Fitting a nanobody to a helical face of MutS

A surface that mixes hydrocarbon with charge poses a chemical problem: a binder has to cover the greasy side chains without stranding polar groups away from water. The site here, on the DNA mismatch repair protein MutS from Mycoplasmatota, was such a surface, mostly helical, with valines, isoleucines and aromatic rings among acidic and other polar residues. All structures and outcomes below are a structural model's predictions, plausible but never verified by measurement.

Target sequence, possibly a single domain: MFCIDLHGYDVNQAISKLEIALFEAQEQGYDMLEIITGNGMGVLKVVVEEYLREGNYEWEIERQGVYLVYLQN

Starting nanobody: QVQLQESGGGLVQAGGSLRLSCAASGNIFSIILIGWYRQAPGKEREFVAGILGSLPIYADSVKGRFTISRDNAKNTVYLQMNSLKPEDTAVYYCAALLRGSEDTYWGQGTQVTVSS

Residues are numbered sequentially along each chain, with no antibody numbering scheme. Every edit was in the binder, and each round was built on and compared with the current lead, initially the starting nanobody.

Round 1 combined L to G at position 55 in CDR2 with L to Y at position 97 and S to L at position 101 in CDR3. L55 had rested against the target's E50 and L97 against its N12 and I15, while S101 made a backbone hydrogen bond to S16. Computed binding went down sharply, and the edits were dropped. The model could not place the variant reliably, so no single cause could be identified.

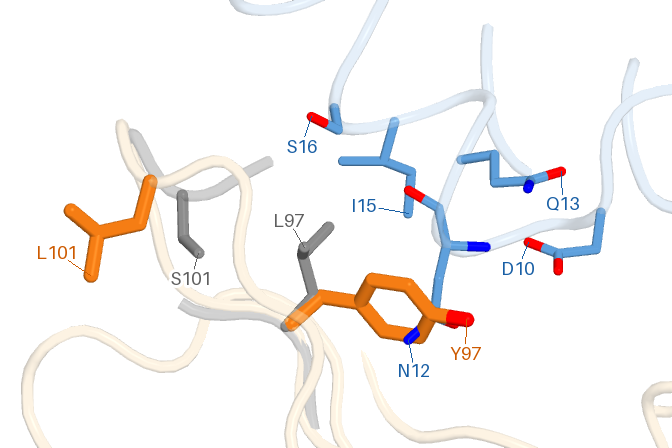
L to Y at position 97 and S to L at position 101, overlaid on the earlier pose near target N12, I15 and S16, with old side chains gray, new ones orange and target residues blue. Dashes in these pictures mark polar contacts in a single prediction; the discussion ignores those that don't recur across predictions.

Round 2 changed L to V at position 52, a CDR2 site touching the target's I15, V47 and E50. This was expected to reduce affinity, and leucine stayed. Valine still met V47 and E50 but fell short of I15, which the binder's L33 also lost. Small gains elsewhere apparently could not make up for uncovering that hydrophobic side chain.

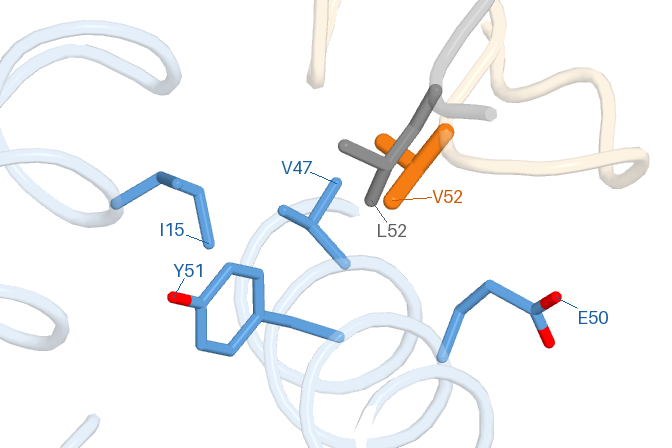
L to V at position 52, with target I15, V47, E50 and Y51.

Round 3 edited a stretch of CDR3: A to L at position 95, A to W at position 96 and L to I at position 97. Both alanines had only grazed the target's N12, while L97 lay against N12 and I15. Computed binding fell, leaving the current lead in place. No dependable pose emerged, although crowding at the base of the loop was one possible cause.

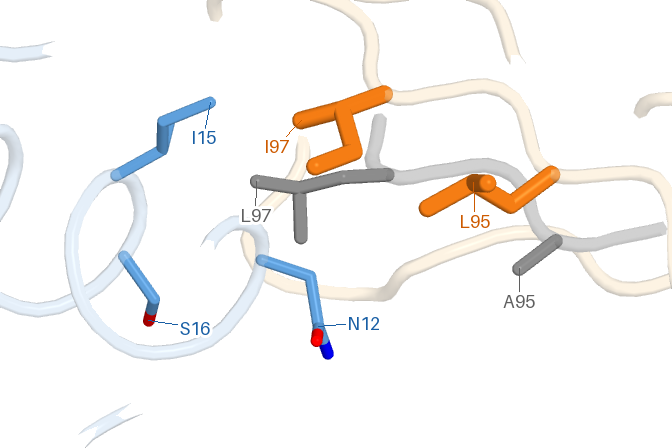
L to I at position 97 and A to L at position 95, with target N12, I15 and S16.

Round 4 exchanged R to K at position 99 in CDR3, where arginine just brushed the target's E19. Predicted affinity was essentially unchanged, and arginine was retained. Lysine offered the same charge and the same marginal contact.

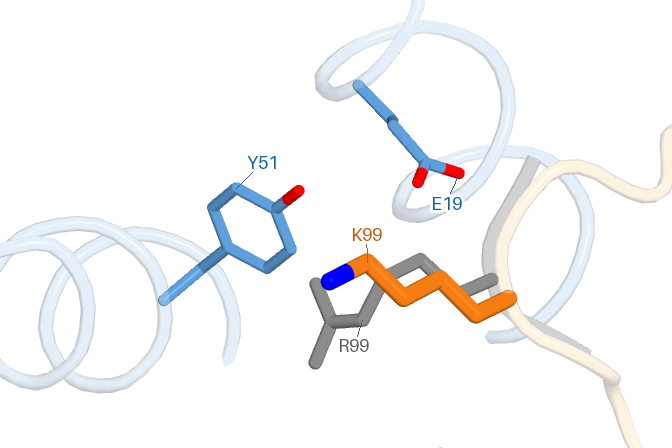
R to K at position 99, with target E19 and Y51.

In round 5 the edit was L to A at position 55, whose leucine lay against the target's E50. Computed binding went up, and the variant became the current lead. Alanine kept that contact, while the binder's L52 reached Y51, its S54 hydrogen-bonded to E54 and its I57 met E50. The smaller side chain probably let CDR2 settle more closely on the helix.

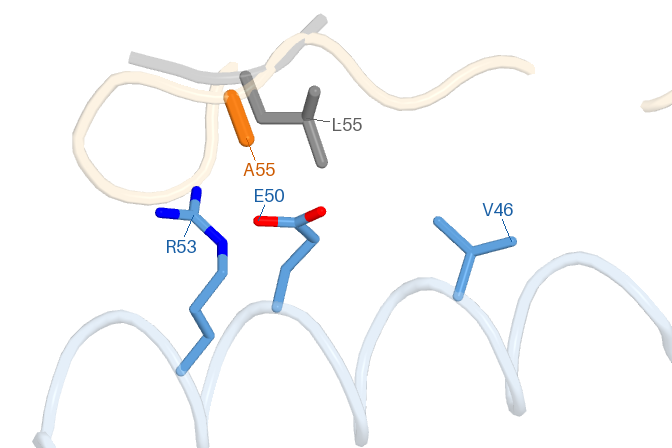
L to A at position 55, with target V46, E50 and R53.

Round 6 brought together S to A at position 54, L to D at position 97 and S to T at position 101. S54 had hydrogen-bonded to the target's E54, L97 had covered N12 and I15, and S101 had made its backbone bond to S16. The set was expected to reduce affinity greatly and was discarded. The pose was too uncertain to read. A carboxylate beside I15 and the loss of a hydroxyl beside E54 were both plausible costs.

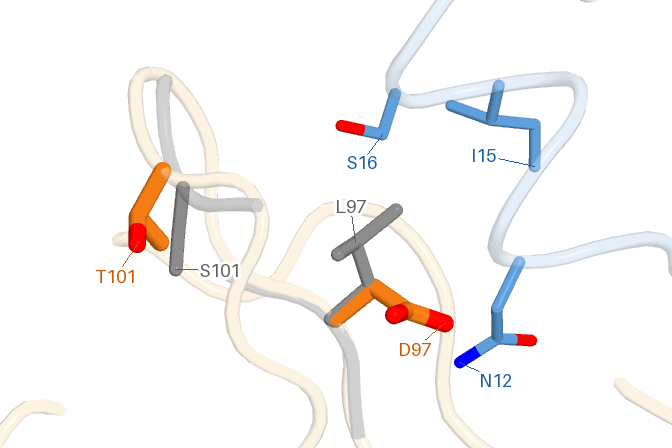
L to D at position 97 and S to T at position 101, superimposed on the earlier pose near target N12, I15 and S16.

Round 7 tried G to F at position 100, where CDR3 made a backbone hydrogen bond to the target's E19. The edit was expected to enhance affinity and joined the current lead. The bond survived, and the ring lay against E19 and F23, although the binder's E102 lost touch with I20. The gain likely came from covering surface that glycine could not reach.

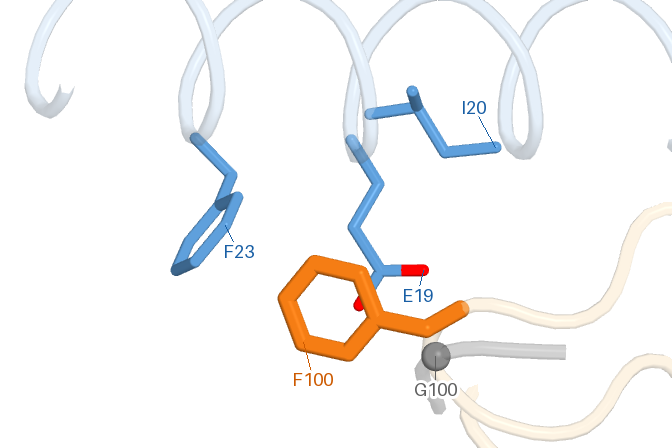
G to F at position 100, with target E19, I20 and F23.

Round 8 rewrote part of CDR2 with L to F at position 52, G to L at position 53 and S to K at position 54. L52 had contacted the target's I15, V47, E50 and Y51, G53 had skimmed E54, and S54 had hydrogen-bonded to E54. Computed binding rose, and all three edits were carried forward. F52 kept the same partners, L53 lay across E50, Y51 and E54, and K54 formed a salt bridge with E54. Among other shifts, the binder's R99 gained a hydrogen bond to Y51. Fuller packing and complementary charge may both have helped, but their shares could not be separated.

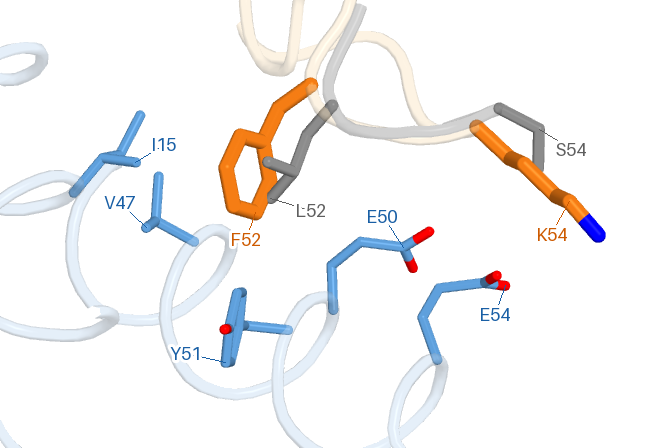
L to F at position 52 and S to K at position 54, with target I15, V47, E50, Y51 and E54.

Round 9 made the edit F to Y at position 100. In the current lead, that phenylalanine leaned on the target's E19 and bonded to it through the backbone. Computed binding held level, so phenylalanine remained. Tyrosine reproduced both interactions, and its hydroxyl found no evident partner.

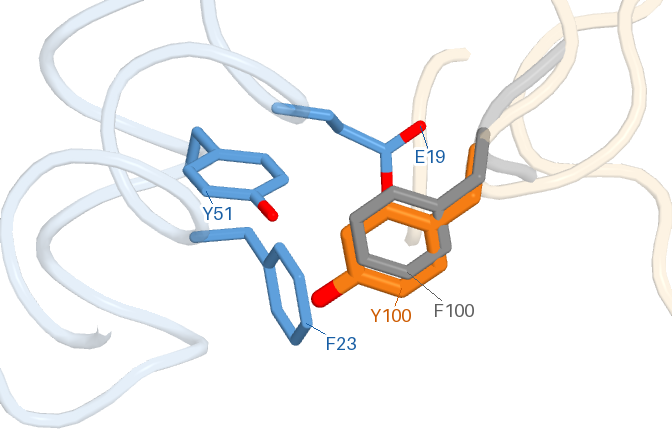
F to Y at position 100, with target E19, F23 and Y51.

Round 10 took the same residue, with the same E19 contacts, from F to G at position 100. Down went computed binding, and the edit was rejected. The backbone bond persisted, but the ring's packing vanished, along with the contact from binder I32 to E19 and the salt bridge from binder K54 to E54. The ring therefore seemed to steady the interface beyond its own neighbors.

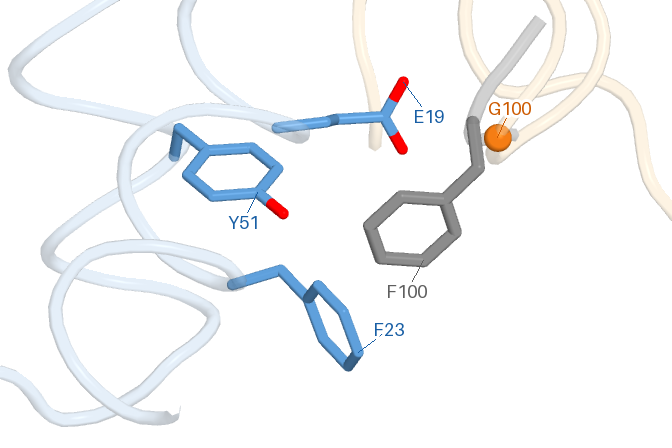
F to G at position 100, with target E19, F23 and Y51.

Round 11 combined F to T at position 52, L to Q at position 97 and F to Y at position 100. F52 had spanned the target's I15, V47, E50 and Y51, L97 had touched N12 and I15, and F100 had engaged E19. A large reduction in affinity was expected, and nothing was kept. The model found no convincing pose. Since Y100 alone had been neutral, suspicion fell on the polar replacements around I15.

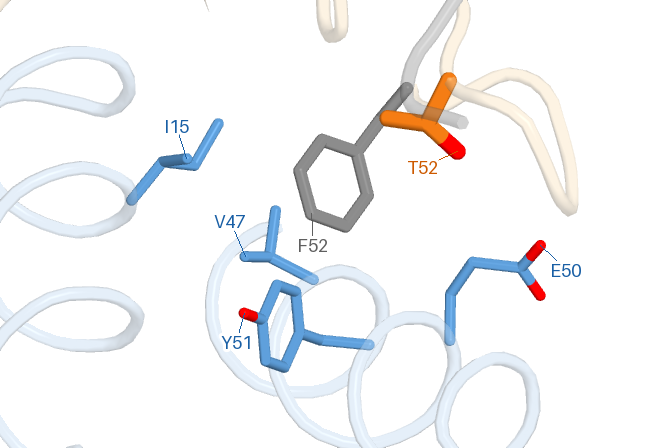
F to T at position 52, laid over the earlier pose, with target I15, V47, E50 and Y51.

Round 12 tested L to W at position 53, where leucine lay across the target's E50, Y51 and E54. Computed binding declined, and the current lead stood. Tryptophan kept Y51 and E54 but lost E50, and the neighboring K54 lost its salt bridge. The bulky ring may have displaced the loop, at a cost that a new hydrogen bond from framework Y37 to target D10 did not repay.

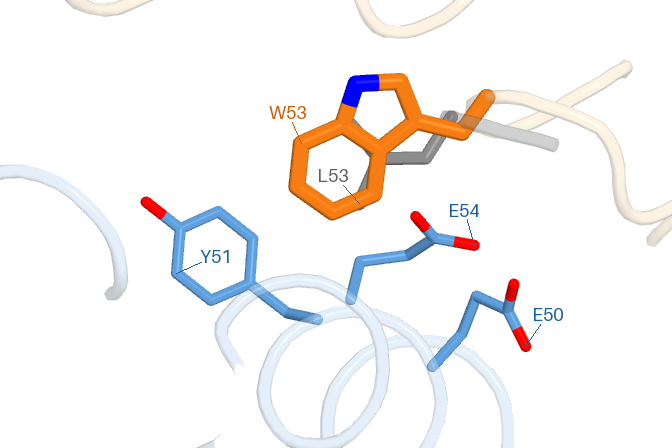
L to W at position 53, with target E50, Y51 and E54.

Round 13 introduced F to S at position 29 and L to F at position 33 in CDR1, plus P to T at position 56 in CDR2. Only L33 had a steady partner, the target's I15. Together the edits were expected to enhance affinity, and they entered the current lead. F33 spread over V11, N12 and I15, S29 stayed clear of the target, and T56 grazed V46. The binder's A55 also gained a backbone hydrogen bond to E50. The broader ring was an appealing explanation, but removing proline could also have relaxed CDR2.

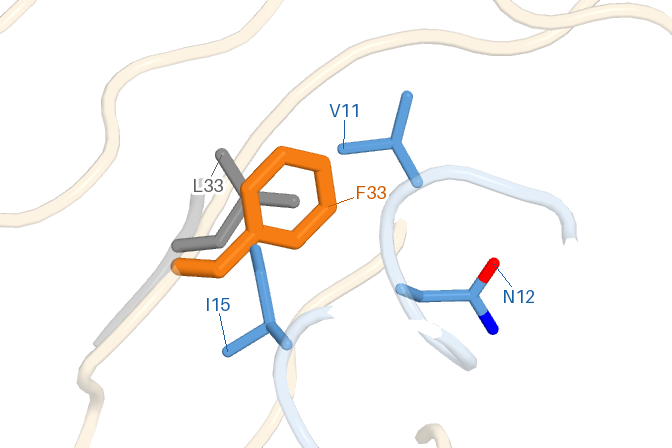
L to F at position 33, with target V11, N12 and I15.

Round 14 changed T to V at position 56, where threonine only just reached the target's V46. Predicted affinity hardly moved, and threonine stayed. Valine made no lasting contact, suggesting that the hydroxyl had contributed little.

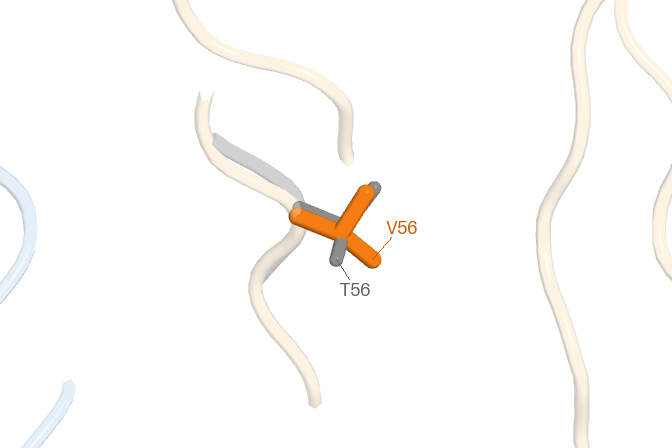
T to V at position 56, with no target residue near enough to draw.

Round 15 applied F to W at position 33, K to Y at position 54 and F to V at position 100. F33 had covered the target's V11, N12 and I15, K54 had paired with E54, and F100 had lain against E19 and F23. Computed binding dropped steeply, and the variant was set aside. W33 kept the same partners, but Y54 could not form the salt bridge, V100 missed F23, and binder A55 lost its bond to E50. Any of these losses, or strain from the larger ring at 33, could have contributed.

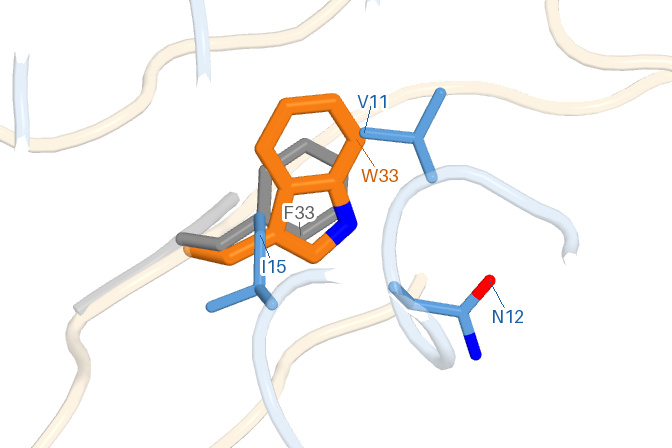
F to W at position 33, with target V11, N12 and I15.

Round 16 substituted F to Y at position 33, again over the target's V11, N12 and I15. No appreciable change in affinity was expected, and phenylalanine was kept. Tyrosine covered the same residues, so the shared ring appeared to matter more than the hydroxyl.

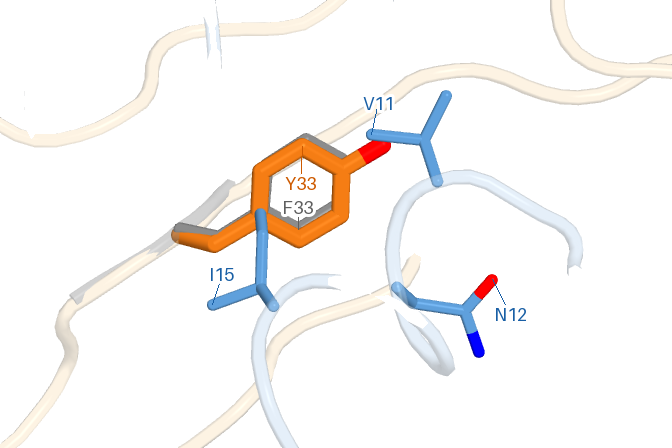
F to Y at position 33, with target V11, N12 and I15.

The best design overall came from round 13, carrying S29, F33, F52, L53, K54, A55, T56 and F100. Its interface was modelled with confidence, and its computed binding was far above that of the starting nanobody.

Final sequence: QVQLQESGGGLVQAGGSLRLSCAASGNISSIIFIGWYRQAPGKEREFVAGIFLKATIYADSVKGRFTISRDNAKNTVYLQMNSLKPEDTAVYYCAALLRFSEDTYWGQGTQVTVSS

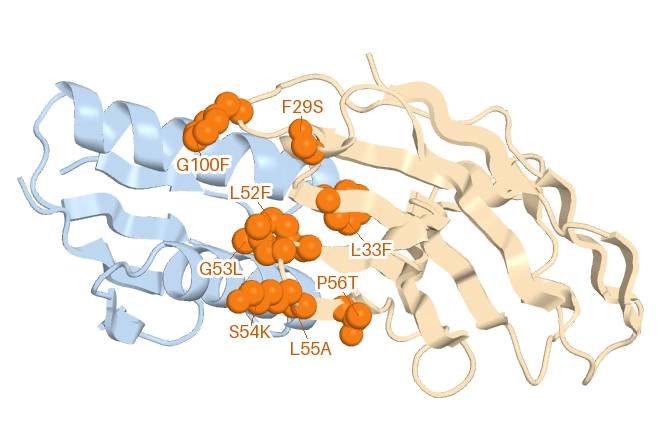
The final complex, with the target pale blue, the binder pale orange and side chains that differ from the start as orange spheres.

The predictions favored hydrophobic cover around the target's I15, supplied by binder F33 or Y33, F52 and L97, and an aromatic ring at binder position 100 beside target E19 and F23. Along the helix bearing E50, Y51 and E54, they favored a small residue at binder position 55, leucine over tryptophan at 53, and lysine at 54 facing the acid, though F33, F52, L53 and K54 all arrived in combinations. Polar anchors in the best design ran from binder Y37 and T104 to target N12, from the S101 backbone to S16, and from R99 to E19 and Y51. The predictions argued against shrinking position 52, stripping the ring from 100, or placing polar side chains over I15. Every variant that replaced L97 lost both computed binding and a reliable pose, always alongside other edits, which made leucine the cautious choice there.